Target, the N-terminal domain-containing protein of a bacterial PadR transcription regulator: MKNHRELLKGSTDHLLLSLIEQEPTYGYQLIKEIGKRSGGYFQFKESTLYPALHRLENEGFIEGKWERLPNGQERRYYYLTESGRRVLNEKRNEWLGFSAAVNLVIEPVKVSEGVKF

Starting design, a minibinder of 92 residues: SEEEIEDLLGNMKELLYYMQIRIPGNEKFEEFWEFISEAEEMVETGRFTSSVVEELFRRAEEADDPRLEEEQRRMLRNYKRQLEELLREMNQ

Structure prediction before any mutation:
Amino acid sequence: MKNHRELLKGSTDHLLLSLIEQEPTYGYQLIKEIGKRSGGYFQFKESTLYPALHRLENEGFIEGKWERLPNGQERRYYYLTESGRRVLNEKRNEWLGFSAAVNLVIEPVKVSEGVKF
Amino acid sequence: SEEEIEDLLGNMKELLYYMQIRIPGNEKFEEFWEFISEAEEMVETGRFTSSVVEELFRRAEEADDPRLEEEQRRMLRNYKRQLEELLREMNQ
């Protein structure tokens, strides 16, 4: 398994791309949604979030645009690009395979009720 | 409302992040970022006052710089306007 920092970085990108795929969104909303949907497990700060979003922009996986709301407020909305969709699909498949493999090793072998040869 | 204030502060930090990319190493931007972080804590702990809003406005004024992109300067002016509206609401 790769080092802990690489795993955490990949998880951050996966979370961000997934939320942005569901709907265009902005930084504060991303922090709030990640916190809420994870039951408080993830509590991102802007100092972690914005560098990750900027990196994803530079890599071409999302596009950020400053947009004006009807009430005059302006926000930077993020949109998933075509290459971002491909990377998200790859990350989802990698996560599914990774988590399944980890569970096979760390969980005790269980004999489901009565299953035999 | 408290959520609206938190949203405004977060949007200001996001703009400030991109301003720092445009003008790296600007001490006024770094100090402004840290003050916004303090203001966010003040919101969470019930210590957010009109004097904090006045300081946010002052720092937003100081952050304006001709080297910024015109869009960034326009958004900074818009946030200053929103801070003025908040002050009026708090003083009513």
């Amino acid at each position: 398994m790769k080092n802990h920092r690489e795993l955490l970085k990949g998880s951050t990108d996966h979370l961000l791309l997934s939320l942005i795929e569901q709907e265009p969104t902005y930084g504060y909303q991303l922090i709030k949604e990640i916190g809420k949907r994870s039951g408080g497990y993830f509590q991102f700060k802007e100092s972690t979030l914005y560098p990750a979003l900027h990196r994803l922009e530079n890599e071409g996986f999302i596009e950020g645009k400053w947009e004006r709301l009807p009430n005059g407020q302006e926000r930077r909305y993020y949109y998933l690009t075509e290459s971002g969709r491909r990377v998200l699909n790859e990350k989802r498949n990698e996560w599914l395979g990774f988590s399944a493999a980890v569970n096979l090793v760390i969980e005790p072998v269980k004999v489901s009720e009565g299953v035999k040869f | 409302s408290e959520e609206e204030i938190e949203d405004l502060l977060g949007n200001m930090k996001e703009l400030l992040y991109y301003m720092q990319i445009r003008i790296p190493g600007n001490e006024k931007f770094e100090e402004f970022w840290e003050f916004i972080s303090e203001a966010e804590e003040m919101v969470e702990t019930g210590r957010f006052t009109s004097s904090v809003v006045e300081e946010l406005f002052r720092r937003a004024e100081e952050a304006d710089d001709p080297r910024l992109e015109e869009e960034q300067r326009r958004m900074l002016r818009n946030y200053k306007r929103q801070l003025e509206e908040l002050l009026r609401e708090m003083n009513q």

The site spans a helical region of the target, including Y28, K32, E46, Y50, H54 and E57, the loop residue Y26, and strands carrying W66, R68, G72 to R76, and Y78. The binder meets it mainly through helix 1, with helix 2 near target E46 and helix 4 against the strands. Every structure here, and every gain, loss or tie, is computed rather than measured. Each step is compared with the baseline, the best design up to that point.

## Step 1: Y18E

Put simply, Y18E is predicted to make this binder stick less tightly. On helix 1, Y18 rests against target H54 and R76 and hydrogen-bonds to target E57 and Y78. The variant cannot be placed reliably, but glutamate plausibly suffers from losing the ring and bringing a negative charge near target E57. Y18 stays.

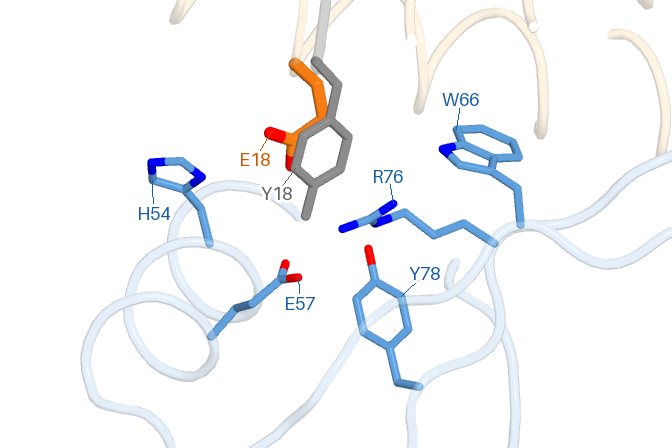
Y18E beside target H54, E57, W66, R76 and Y78, with the old side chain gray, the new one orange and target residues blue. Only one of the repeated predictions is pictured each time, with dashes for its possible hydrogen bonds; the text goes by what most predictions agree on, which may be fewer bonds.

## Step 2: E40K

E40K probably improves binding, according to the prediction. On helix 2, E40 sits close to target E46, one negative charge beside another. Lysine forms a salt bridge there instead, so the gain likely comes from turning repulsion into attraction. E40K joins the baseline.

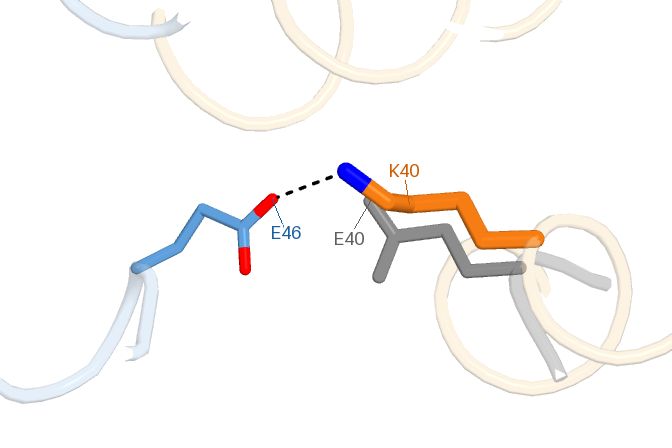
E40K beside target E46.

## Step 3: E3Q/L15W/E71W

When E3Q/L15W/E71W is introduced, the modelled complex is weaker. On helix 1, Q3 gives up the salt bridge to target K32. The tryptophans, on helices 1 and 4, lie against target W66 as their predecessors do. Extra packing appears elsewhere, but the lost charge pair or the added bulk may outweigh it. None of the three is kept.

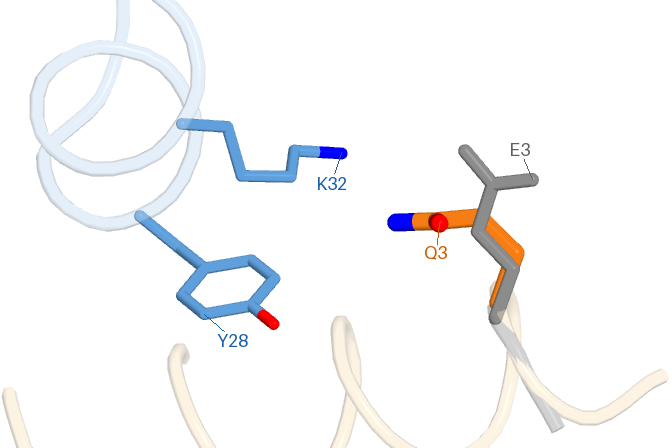
E3Q beside target Y28 and K32.

## Step 4: Q82L

Q82L strengthens predicted binding to the target. On helix 4, Q82 touches and hydrogen-bonds to target Q73. Leucine forfeits that bond but nestles against both G72 and Q73 of the target, while binder E71 loses contact with target W66. Nonpolar packing seems worth more here than a hydrogen bond that water could also supply. Q82L is carried forward.

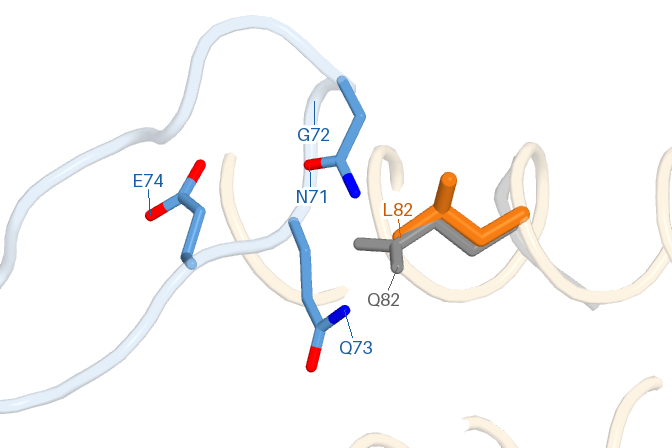
Q82L beside target N71, G72, Q73 and E74.

## Step 5: E6L

For the E6L variant, computed binding is on a par with the baseline. Leucine keeps this helix 1 position against target Y28 but cannot hydrogen-bond to it. Binder E3 picks up a bond to that tyrosine, which may compensate, while binder N78 loses its bond to the target G72 backbone. The baseline keeps E6.

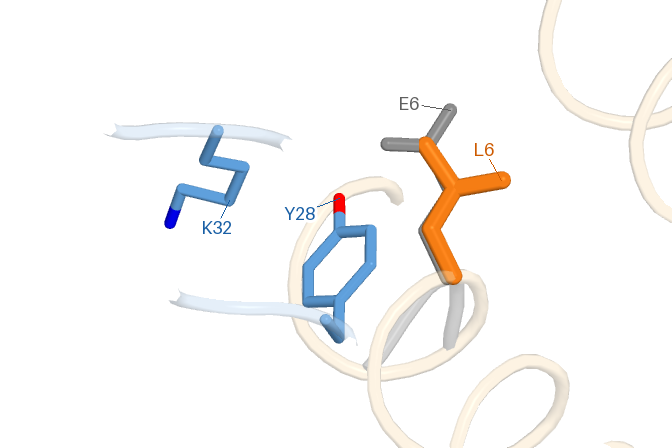
E6L beside target Y28 and K32.

## Step 6: D7L/W33K/N78M

In short, D7L/W33K/N78M is expected to make the binder hold on far less tightly. In the baseline, D7 on helix 1 pairs with target R75, W33 on helix 2 covers target E46, S47 and Y50, and N78 on helix 4 hydrogen-bonds to target R68 and G72. The variant yields no dependable structure, and the loss cannot be assigned to any one substitution. All three are dropped.

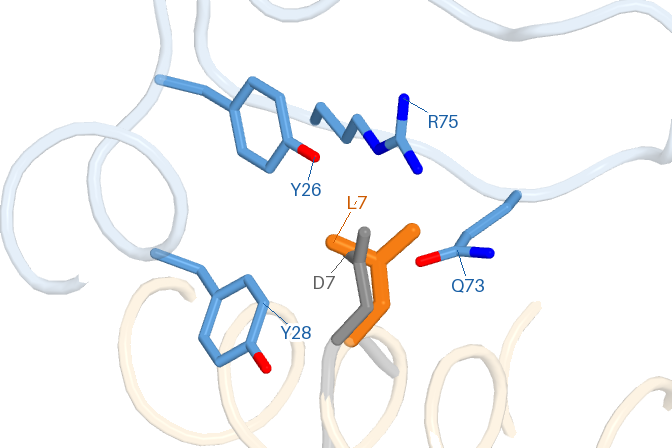
D7L, laid onto the earlier design's pose, beside target Y26, Y28, Q73 and R75.

## Step 7: L82S

L82S is predicted to impair binding. Where leucine lies against target G72 and Q73, serine only grazes Q73. Hydrogen bonds from binder N11 and N78 to this stretch also disappear. Together with step 4, this suggests that position 82 benefits from a nonpolar side chain long enough to reach the strand. L82 stays.

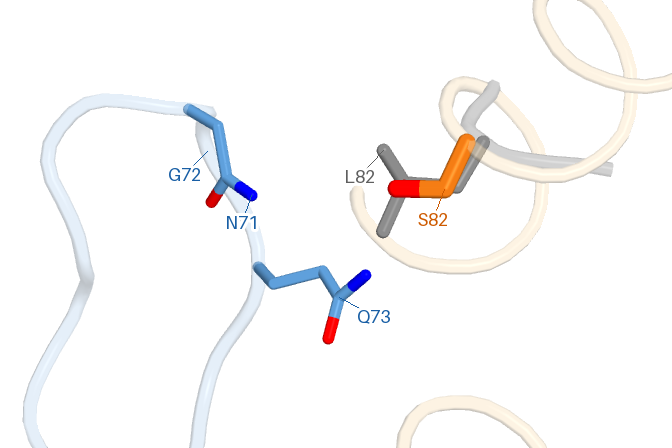
L82S beside target N71, G72 and Q73.

## Step 8: D7E

With D7E in place, the modelled complex is about as tight as before. Glutamate retains the salt bridge to target R75 and the packing against target Y26 and Y28, and it also reaches target Q73. The hydrogen bond to target Y26 goes, as does the one from binder E6 to target Y28. Either acid seems adequate, and the baseline keeps D7.

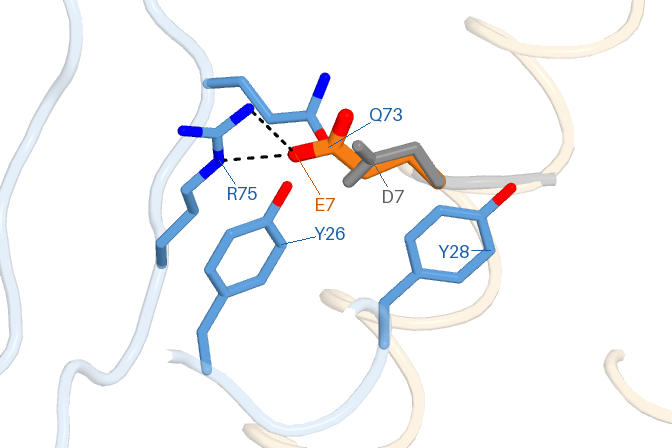
D7E beside target Y26, Y28, Q73 and R75.

## Step 9: L8M

L8M leaves predicted binding essentially unchanged. Both side chains lean from helix 1 onto target Q73. They are nonpolar and similar in size, so they presumably do the same job. L8 remains.

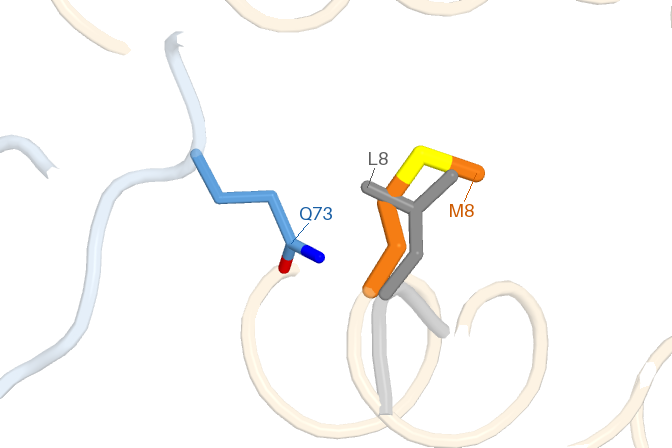
L8M beside target Q73.

## Step 10: Y17F/Y18W/M75Y

For Y17F/Y18W/M75Y, computed binding shows a large loss relative to the baseline. On helix 1, F17 keeps the contacts with target Y50, P51 and H54. W18 adds contact with target W66 and hydrogen-bonds to target Y78 instead of E57. On helix 4, Y75 touches target W66 but no longer target E74. Binder E6 and D7 also lose contacts, so the larger rings may shift the binder, though no substitution is isolated. The set is discarded.

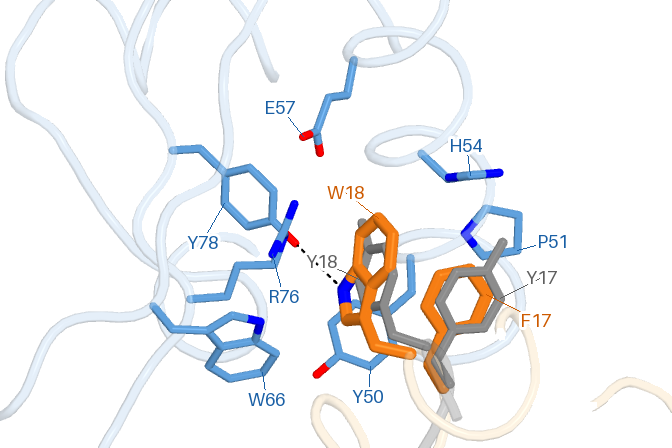
Y18W and Y17F beside target Y50, P51, H54, E57, W66, R76 and Y78.

## Step 11: L15R

Simply stated, L15R loosens the binder's predicted grip. Arginine still lies against target W66, but binder D7, E14 and Y79 lose interactions with target Y26, R76 and E74, respectively. A long, charged side chain may fit beside this aromatic ring less neatly than a compact, nonpolar one. L15 is retained.

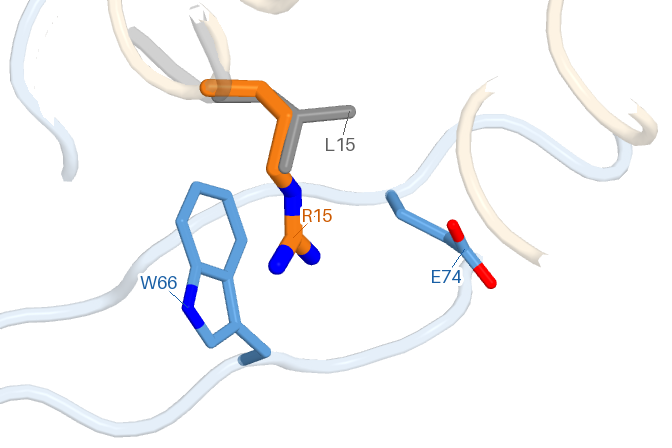
L15R beside target W66 and E74.

## Step 12: L15E/K40R/R81N

L15E/K40R/R81N probably impairs binding, as modelled. R40 preserves the salt bridge to target E46 and reaches target Y28, and N81 on helix 4 removes a positive charge near target R68. However, E15 puts a charge against target W66, binder E71 now sits near the likewise negative target E74, and binder E6 and D7 lose interactions with target Y28. Step 11 makes position 15 a suspect, without proving it responsible. The baseline stands.

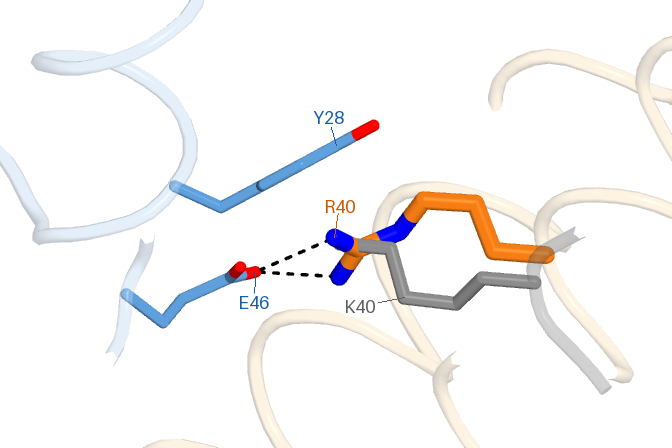
K40R beside target Y28 and E46.

## Step 13: E6Q/D7P/K40E

When E6Q/D7P/K40E is introduced, the predicted complex is much weaker. Q6 and P7 still touch target Y28, but the hydrogen bonds to target Y26 and Y28 and the salt bridge to target R75 are gone. Proline may also distort helix 1. K40E undoes step 2, placing an acid beside target E46 again, which likely explains part of the loss. None is carried forward.

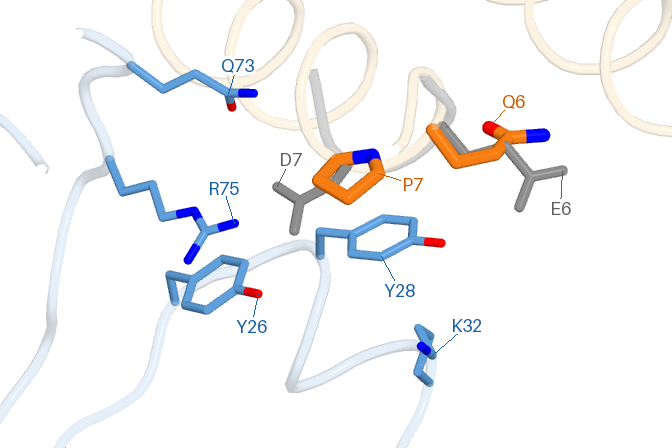
D7P and E6Q beside target Y26, Y28, K32, Q73 and R75.

## Step 14: D7G

D7G weakens computed binding to the target. Glycine merely brushes target Y28 and Q73, with no salt bridge to target R75 or hydrogen bond to target Y26. Since glutamate is tolerated here, the missing acid is a likely cause, although glycine also tends to destabilize helices. D7 stays.

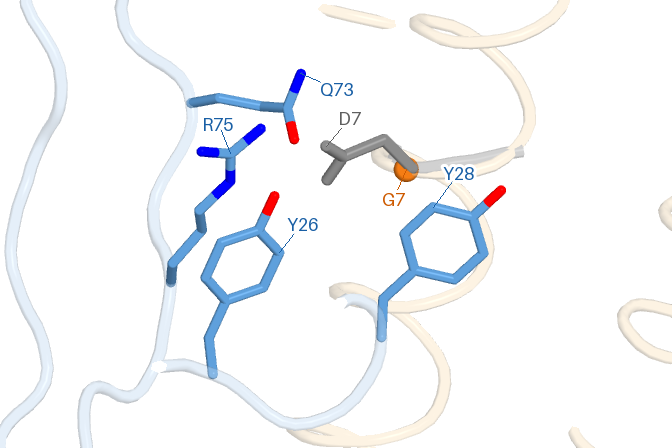
D7G beside target Y26, Y28, Q73 and R75.

## Step 15: M75H

For the M75H variant, predicted binding falls below the baseline. Histidine keeps methionine's contacts with target W66 and E74 and adds a hydrogen bond to the latter, so the contacts alone do not explain the result. One possibility is that burying a polar ring costs more than the bond returns. M75H is set aside.

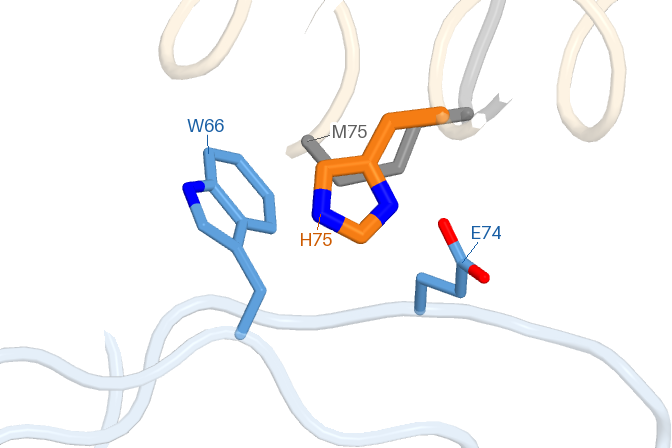
M75H beside target W66 and E74.

## Step 16: S51E/F57I/M75I

Put simply, S51E/F57I/M75I is predicted to make the binder stick more tightly. Positions 51 and 57, on helix 3, make no lasting contact with the target before or after. I75 sits against target W66 and E74 as methionine does, and binder E71 regains contact with target W66. Isoleucine may offer a firmer nonpolar surface, or the helix 3 changes may act indirectly; their shares cannot be separated. All three are kept.

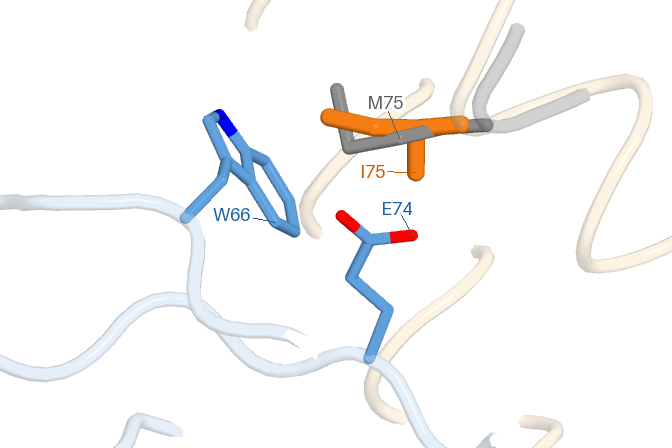
M75I beside target W66 and E74.

## The resulting design

The best design overall carries E40K/S51E/F57I/M75I/Q82L. Its predicted binding is far better than that of the start, and its interface is modelled with confidence.

Final sequence: SEEEIEDLLGNMKELLYYMQIRIPGNEKFEEFWEFISEAKEMVETGRFTSEVVEELIRRAEEADDPRLEEEQRRILRNYKRLLEELLREMNQ

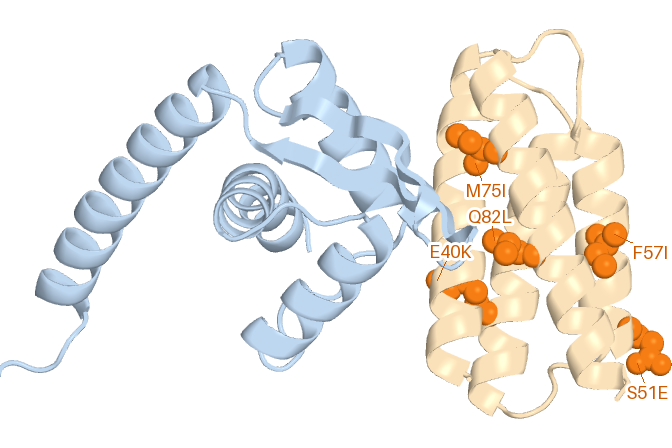
The whole final complex, with the target pale blue, the binder pale orange and the side chains that differ from the start as orange spheres.

## What this target wants from a binder

Helix 1 carries most of the modelled interface. The predictions favor an acid at binder position 7 to pair with target R75, a compact nonpolar residue such as leucine at 15 against target W66, and tyrosine at 18 to combine packing with hydrogen bonds to target E57 and Y78. Binder E14, Y17 and W33 surround target Y50, though none is tested alone. Positions 6 and 8 tolerate leucine and methionine, respectively.

On helices 2 and 4, the predictions favor a positive charge at binder position 40 opposite target E46, leucine at 82 near target G72, and a nonpolar, non-aromatic side chain at 75 beside target W66.

They disfavor an acid at binder position 18 or 40, glycine or proline at 7, arginine at 15, histidine at 75 and serine at 82. Combinations that bring larger rings up to target W66 also fare poorly, even when they add contacts.